Designing an antibody Fv against an mRNA interferase from Chloroflexota

Target: MARAPLRGEVWTVDLSPTRGDEQDLIRPAVVISSDSFNRSAAGLVMVLPVTRTRREIPFHVEVRPPEGGLRSTSYVLCDQIRTVAKERLGARRGEIAAMTMNRVAERLRVLLEL

Starting Fv, with each chain numbered sequentially: VH: EVQLQQSGPVLVKPGASVKISCKASGYTFTDYNMHWVRQSNGKSLEWIGRIIPYSGSTSYKHNFKDKASLTVDKSSSTAYMELHSLTSEDSAVYYCARRHLDYWGQGTTLTVSS VL: QAVVTQESALTTSPGETVTLTCRSSTGAVDDDLPANWVQEKPDHLFTGLIAGNTIRLPGVPARFSGSLIGDKAALTITGAQTEDEAIYFCALFSPDTIVFGGGTKLTVL

Predicted starting complex, target first:
């Protein structure tokens, strides 16, 4: 990987499970781990998947194009945190706005009681 | 180097069952889903199903649910597909393919002849 | 069930840029219905090229790229070579199934 991903960026990520009952899954995801963690020797990043499917769940944050390099209205799934190896990150799509990232952070604070 | 080595060609009569093997090497077998695909008349490809080797969990295309049975042997890094109640319409070349369809076996030709 | 439509055949010349397309009957190809691209060369030699619309798989030459054009997936070969003569399949990944297109025979003359 040419450079470490940054918090708030949207990347195409291979989210395919090694366990569970789901098929191969590649989709956009928002990086939520800190820039220092993303550069660390741990070789990991923490991400939230992005989907076009609206489920009307309070912890899903809407993102409208062209934000994050997304082509359609999409939803950041704050209740589905994933930690993945950096090798699972593909192409960078863009970055979500600071206001949107603040909304994501608020949802995570509630979910994690921080 | 990733390799998927399939068992040799099979000639059977209608009504028989056959078990096709796919031995994986060059990667951690349990980390990647395995798909099975067939190619009829050297043309169209049909997805049959997939197995998650770690758990043994399977998913099938609806028209193959009663035709195919997918299993794995983790100790030998081998995936298996058993095909039941064969008819001449099942004559095809059958392939295993790793997650994302990135690496494929060499194919197993199945001929069902009366 | 979705029908995945590809050009049946295309002809190009060495050094030219060619684009193959992939369309779904049930909706747009997008981030939630992504396309993978697979190459079939003679004697049943299958190789994955692109996953998730845009990700070039390891070992795939840089002349191959995947994209979305409108509601279709596209595979572009920039500077086609004679060894690129092959059949190219599009595969759409939905949550519980994979559907292949009929394949595009690319001839490089």
């Amino acid at each position: 990987m040419a450079r470490a991903p940054l918090r708030g960026e949207v990347w195409t990520v291979d989210l395919s499970p090694t366990r569970g009952d789901e098929q191969d899954l590649i989709r956009p995801a928002v990086v939520i781990s800190s820039d220092s963690f993303n550069r660390s020797a741990a070789g990991l990043v923490m991400v939230l998947p992005v989907t076009r499917t609206r489920r009307e769940i309070p912890f899903h944050v809407e993102v409208r194009p062209p934000e994050g390099g997304l082509r359609s209205t999409s939803y950041v799934l704050c209740d589905q945190i994933r930690t993945v190896a950096k090798e699972r990150l593909g192409a960078r799509r863009g970055e979500i706005a600071a206001m949107t990232m603040n909304r994501v952070a608020e949802r995570l604070r509630v979910l994690l009681e921080l | 180097e990733v390799q998927l080595q399939q068992s040799g060609p099979v000639l059977v009569k209608p009504g028989a069952s056959v078990k096709i093997s796919c031995k994986a090497s060059g990667y951690t077998f349990t980390d990647y889903n395995m798909h099975w695909v067939r190619q009829s008349n050297g043309k169209s490809l049909e997805w049959i199903g997939r197995i998650i080797p770690y758990s043994g969990s399977t998913s099938y295309k609806h028209n193959f649910k009663d035709k195919a049975s997918l299993t794995v042997d983790k100790s030998s890094s081998t995936a298996y597909m058993e095909l039941h109640s064969l008819t001449s319409e099942d004559s095809a070349v059958y392939y295993c393919a790793r997650r994302h369809l990135d690496y494929w076996g060499q194919g197993t030709t199945l001929t069902v002849s009366s | 069930q979705a029908v995945v439509t590809q050009e049946s055949a295309l002809t190009t010349s060495p050094g030219e840029t060619v684009t193959l397309t992939c369309r779904s009957s049930t909706g747009a190809v997008d981030d939630d219905l992504p396309a993978n691209w697979v190459q079939e060369k003679p004697d049943h030699l299958f190789t994955g090229l692109i996953a998730g619309n845009t990700i070039r798989l390891p070992g795939v030459p840089a002349r191959f790229s995947g994209s979305l054009i409108g509601d279709k997936a596209a595979l572009t070969i920039t500077g086609a070579q004679t060894e690129d003569e092959a059949i190219y399949f599009c595969a759409l990944f939905s949550p519980d199934t994979i559907v292949f297109g009929g394949g595009t025979k690319l001839t490089v003359l």

All structures and effects on binding here come from computation, not from experiment.

1. Problem: What happens with VL F93E, which trades an aromatic ring in CDR-L3 for an acid? Solution: It ranks worse, and the starting design remains the parent sequence. Neither version settles convincingly on the target, so contacts cannot explain the difference.

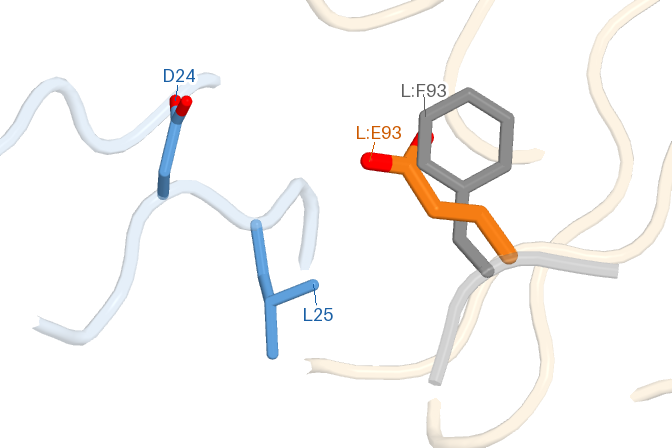
VL F93E near target D24 and L25, with the old side chain gray, the new one orange and target residues blue. Here and below, any dashes link polar atoms that lie close in one sampled model; only those that persist from model to model count as bonds in the text.

2. Problem: How does VH T58D + VH R99N + VL D32E fare, making CDR-H2 and CDR-H3 more negative and lengthening a CDR-L1 acid? Solution: The result is a predicted loss. Placement stays uncertain, and no single mutation can be blamed.

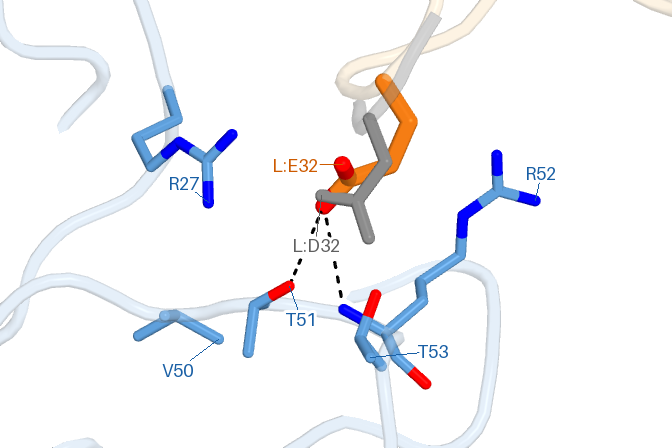
VL D32E near target R27, T51 and R52.

3. Problem: What if VL D31V replaces a CDR-L1 acid with a small branched hydrophobe? Solution: By the model, this variant is less likely to bind. Again there is no dependable interface to interpret.

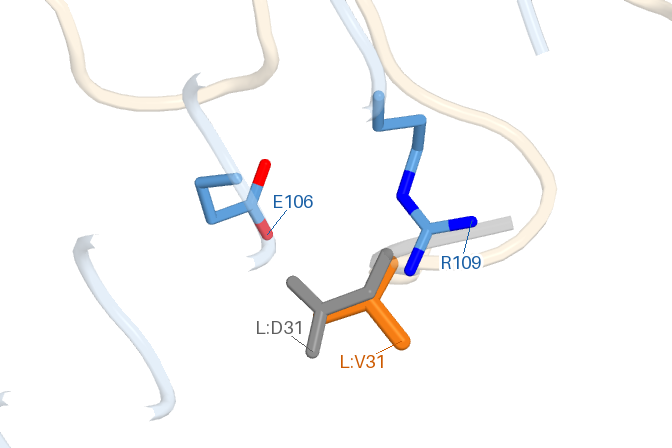
VL D31V near target E106 and R109, with the old binder overlaid on the new pose.

4. Problem: What comes of VH H100N + VL D30A + VL I55L, in CDR-H3, CDR-L1 and CDR-L2? Solution: The combination ranks worse. With the pose unresolved, the cause is unknown, and the parent sequence stands.

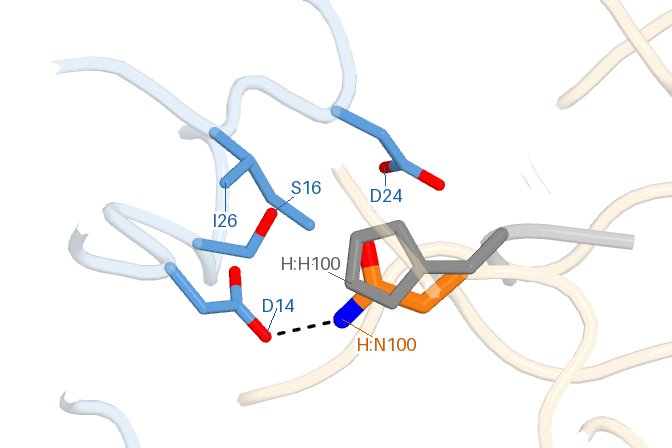
VH H100N near target D14, S16, D24 and I26.

5. Problem: What does VL P34Q do in CDR-L1? Solution: It is predicted to boost binding and joins the parent sequence. The Fv now takes a credible pose, with VL Q34 lying against target L25 and I26 and hydrogen bonding to the I26 backbone. Glutamine offers a reach and a polar amide that proline lacks, which may anchor this target loop.

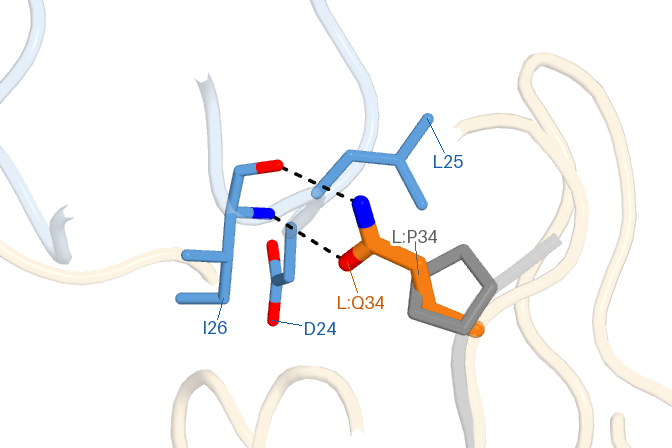
VL P34Q near target D24, L25 and I26, with the old binder overlaid on the new pose.

6. Problem: How does a larger CDR-L3 ring, VL F93W, compare? Solution: It brings a large predicted loss and is dropped. VL F93 rests against target D24, whereas the tryptophan variant has no reliable pose. Perhaps the indole is too bulky for this spot.

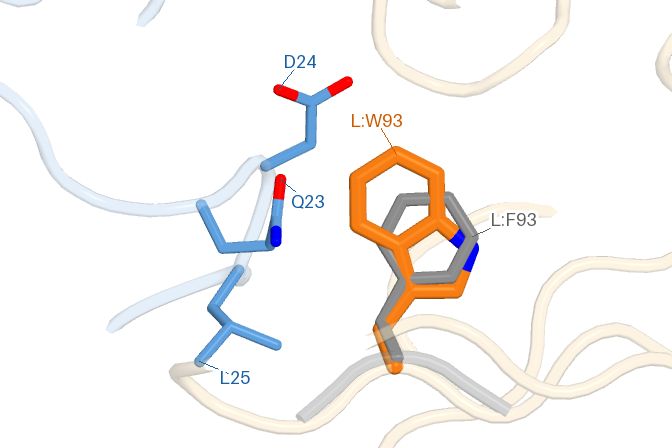
VL F93W near target Q23, D24 and L25, overlaid on the earlier design's pose.

7. Problem: What follows when VH R50T shortens and neutralizes a CDR-H2 side chain? Solution: The ranking is about level, so the arginine stays. Its hydrogen bond to the target D21 backbone disappears, as do contacts from VH H35, R99 and H100 to target D24. Meanwhile VL D30 gains a salt bridge to target R52, and VL D31 and F93 meet target P28 and L25. The VL gains seem to offset the VH losses.

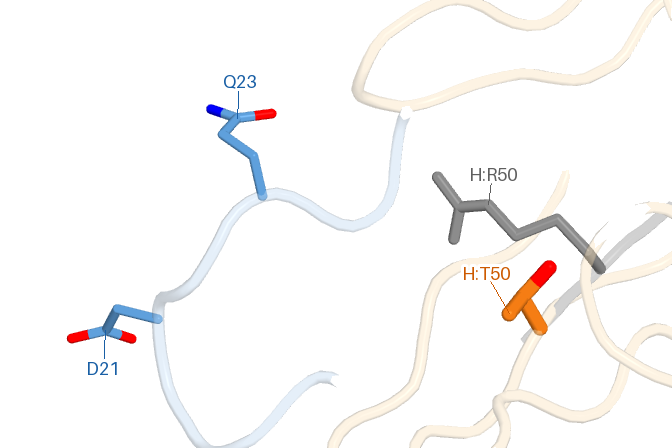
VH R50T near target D21 and Q23.

8. Problem: What about VH R50S + VL S94F, in CDR-H2 and CDR-L3? Solution: The pair ranks far worse and is discarded. In the parent sequence, VH R50 bonds to the target D21 backbone and VL S94 grazes target Q23 and L25. The variant cannot be placed reliably. Since threonine is tolerated at VH 50, crowding by the phenylalanine is plausible, though untested alone.

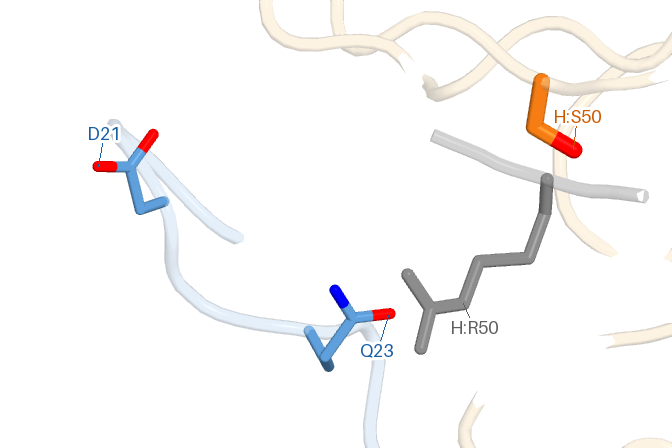
VH R50S near target D21 and Q23.

9. Problem: What does VL D32E do by itself in CDR-L1? Solution: Predicted binding is essentially unchanged, and aspartate is kept. Both acids form salt bridges with target R27 and R52, and glutamate adds some packing against R52. Charge appears to matter more here than length.

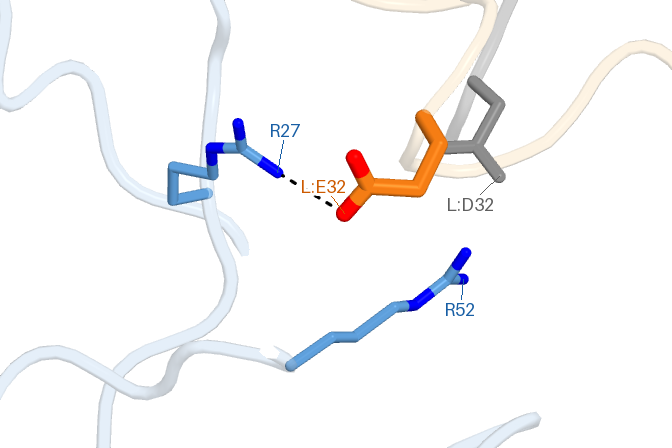
VL D32E near target R27 and R52.

10. Problem: How does VH R50N + VL A51S + VL T54A fare, in CDR-H2, the framework and CDR-L2? Solution: It is predicted to diminish binding sharply and is set aside. Beforehand, VH R50 bonds to the target D21 backbone, VL A51 brushes target I26, and VL T54 skims target T12, G90 and A91. Afterward the pose is uncertain. These modest contacts do not explain so large a drop.

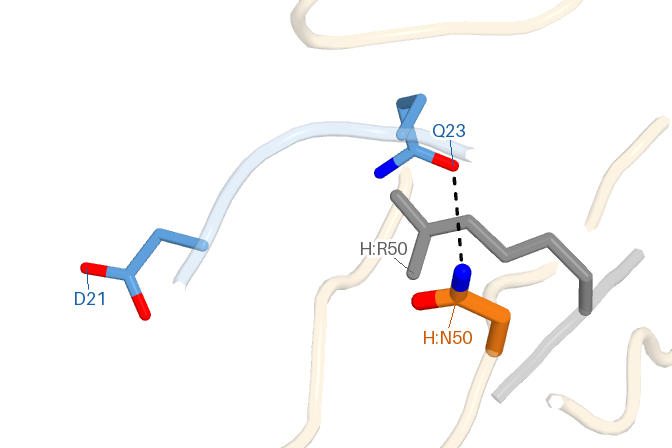
VH R50N near target D21 and Q23.

11. Problem: What if VH R99S shrinks a CDR-H3 side chain? Solution: This ranks better and is carried forward. Arginine hydrogen bonds to target S16 and leans on S16 and D24, while serine hydrogen bonds to D24. VH R50 and H100 gain bonds to the target backbone at G20 and D24, respectively, and VL D30 pairs with target R52. The smaller residue may let neighboring loops settle in this background.

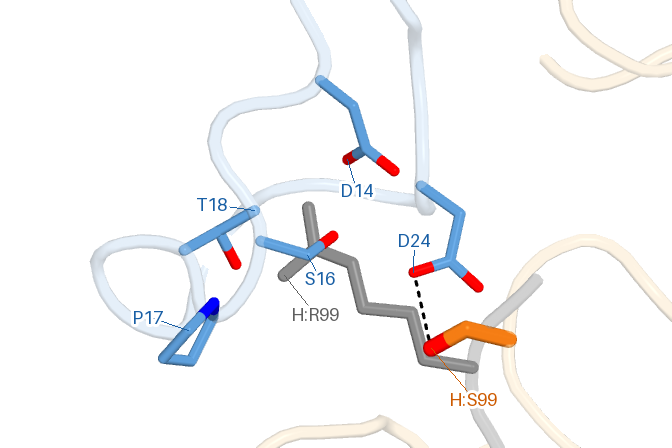
VH R99S near target S16, P17 and D24.

12. Problem: What is the effect of VH H100Y, next door in CDR-H3? Solution: It gives a predicted loss, so histidine stays. Both rings touch target D14, D24 and I26 and hydrogen bond to D14. Tyrosine adds a bond to target S16 but gives up the backbone-mediated bonds with D24, and VH R50 releases target G20. The longer ring may shift the loop unfavorably.

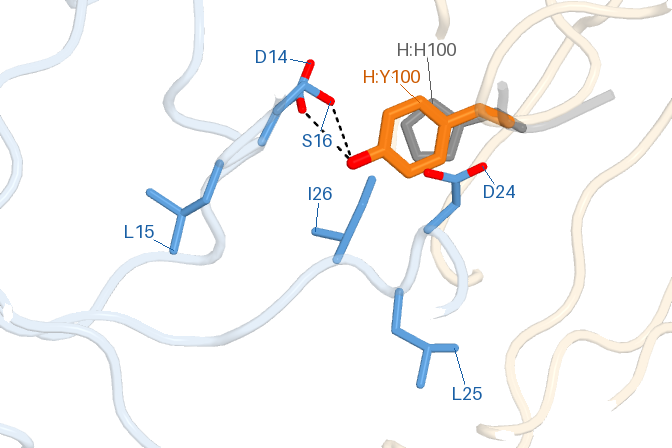
VH H100Y near target D14, S16, D24 and I26.

13. Problem: What does VL T54D + VL I55L do in CDR-L2? Solution: The model finds this variant more likely to bind, and both mutations enter the parent sequence. VL T54 has no consistent partner at this stage. Aspartate nestles against target T12 and A91, hydrogen bonds to T12 and the A91 backbone, and forms a salt bridge with target R93. Leucine keeps isoleucine's contact with target G90 and exchanges I26 for D14. The new polar network plausibly outweighs the loss of VH bonds to the target G20 and D24 backbone, but neither mutation is tested alone.

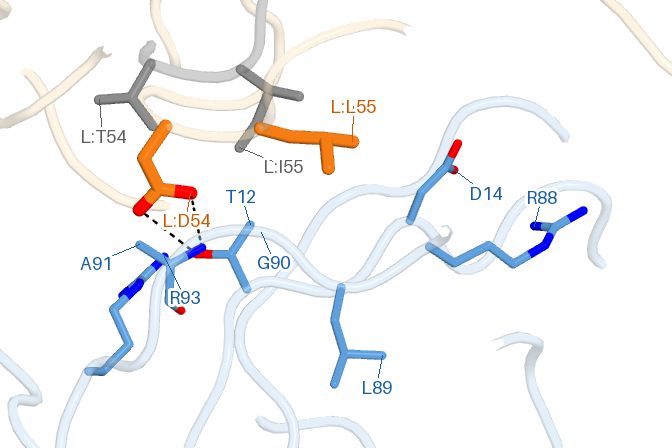
VL T54D + VL I55L near target T12, D14, G90, A91 and R93.

14. Problem: How does VL D30S, which removes a CDR-L1 charge, compare? Solution: It ranks worse and is not kept. A salt bridge to target R52 gives way to a glancing touch on target R71. Packing also lapses between VH H100 and target I26, VL D31 and target P28, and VL D32 and target R52. The acid probably helps seat the loop on this basic surface.

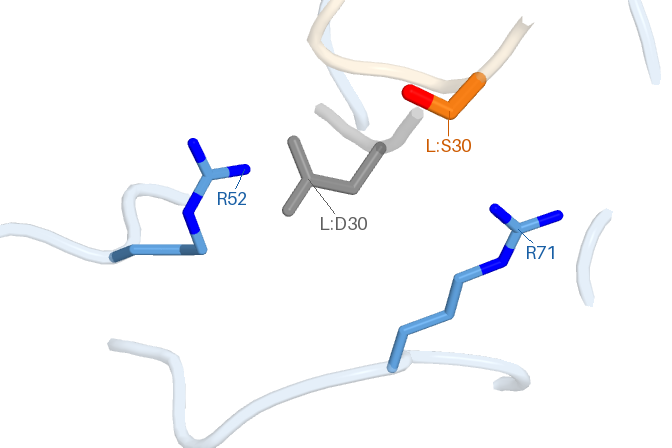
VL D30S near target R52 and R71.

15. Problem: What happens when VH S99R restores the original CDR-H3 arginine? Solution: It yields a predicted gain and is adopted. In place of serine's hydrogen bond to target D24, arginine makes a salt bridge there and presses against S16 and D24, despite the nearby positive charge of target R88. That bridge is absent before step 11, so the intervening CDR-L2 mutations may have changed which residue fits best.

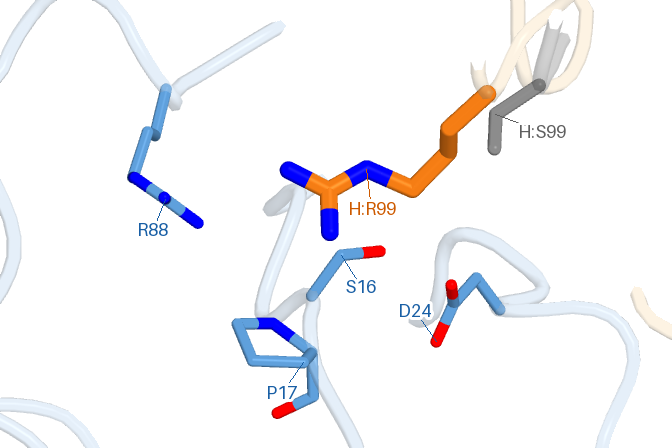
VH S99R near target S16, D24 and R88.

16. Problem: What comes of VL D31V + VL D54L + VL P95V, one mutation in each VL CDR? Solution: The trio ranks much worse, leaving the parent sequence unchanged. VL D31 touches target P28, bonds through its backbone to R27 and pairs with R93. VL D54 bonds to target T12 and A91, and VL P95 rests on target L25. The variant has no trustworthy pose. Losing the polar network at VL 54 may contribute, but the effects cannot be separated.

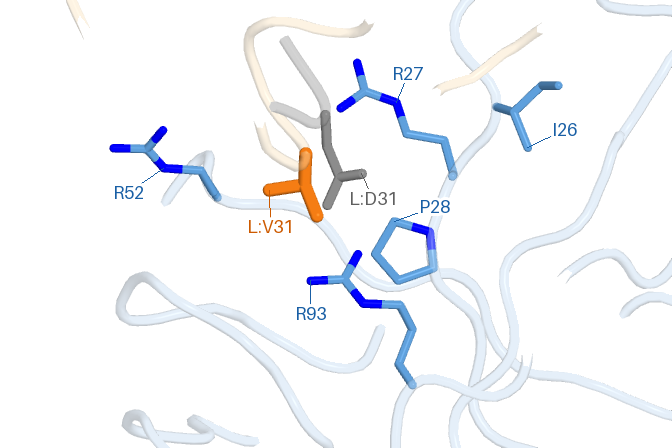
VL D31V near target R27, P28 and R93.

17. Problem: How does VH N33L + VH Y54K + VL D31F fare, in CDR-H1, CDR-H2 and CDR-L1? Solution: It is predicted to boost binding and becomes the parent sequence. VH L33 replaces a hydrogen bond to target D24 with packing against Q23 and D24. Neither residue at VH 54 holds a lasting contact. VL F31 keeps the backbone bond to target R27 and spreads across the strand residues T12, R27, P28 and R93. The salt bridge to target R93 passes from VL D31 to D30, which leaves target R52, and VH R99 gains a bond to target S16. Broader packing with charge pairing preserved may explain the gain, though credit is shared.

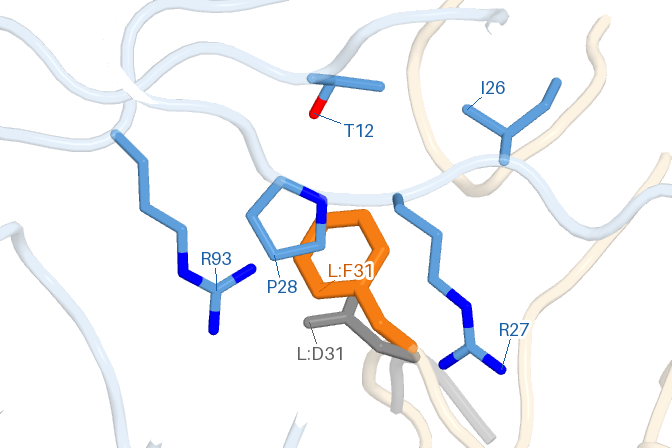
VL D31F near target T12, R27, P28 and R93.

The best design carries VH N33L + VH Y54K + VL D31F + VL P34Q + VL T54D + VL I55L. It ranks far better than the start and has a confidently predicted interface.

Final sequence: VH: EVQLQQSGPVLVKPGASVKISCKASGYTFTDYLMHWVRQSNGKSLEWIGRIIPKSGSTSYKHNFKDKASLTVDKSSSTAYMELHSLTSEDSAVYYCARRHLDYWGQGTTLTVSS VL: QAVVTQESALTTSPGETVTLTCRSSTGAVDFDLQANWVQEKPDHLFTGLIAGNDLRLPGVPARFSGSLIGDKAALTITGAQTEDEAIYFCALFSPDTIVFGGGTKLTVL

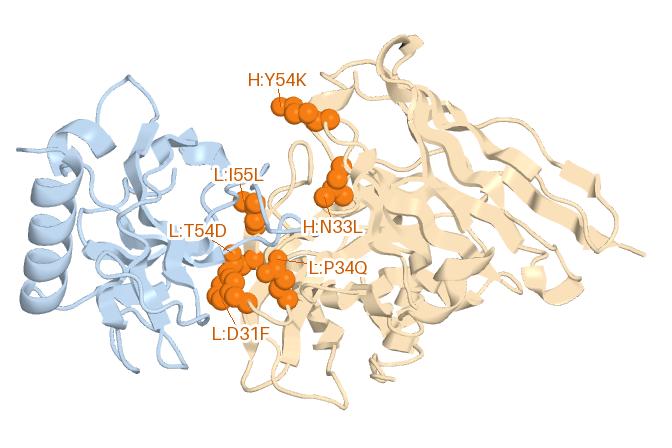
The final complex, with the target pale blue, the binder pale orange and side chains that differ from the start as orange spheres.

What does this target want? Along its loop from E22 to I26, the predictions favor arginines at VH 50 and 99 to meet the acids E22 and D24, although VH 50 tolerates threonine in an earlier background. They favor glutamine at VL 34 for the target backbone, histidine at VH 100 for target D14 and I26, and nonpolar packing from VH L33, VL F93 and VL P95.

Facing target R27, R52 and R93, they favor acids at VL 30 and 32 flanking an aromatic ring at VL 31. VL D54 supplies hydrogen bonds to target T12 and A91, with VL L55 packed alongside.

The predictions argue against glutamate or tryptophan at VL 93, tyrosine at VH 100, serine at VL 30 and valine at VL 31. Some preferences depend on the surrounding sequence, as VH 99 shows, so a position is worth retesting once other parts of the interface change.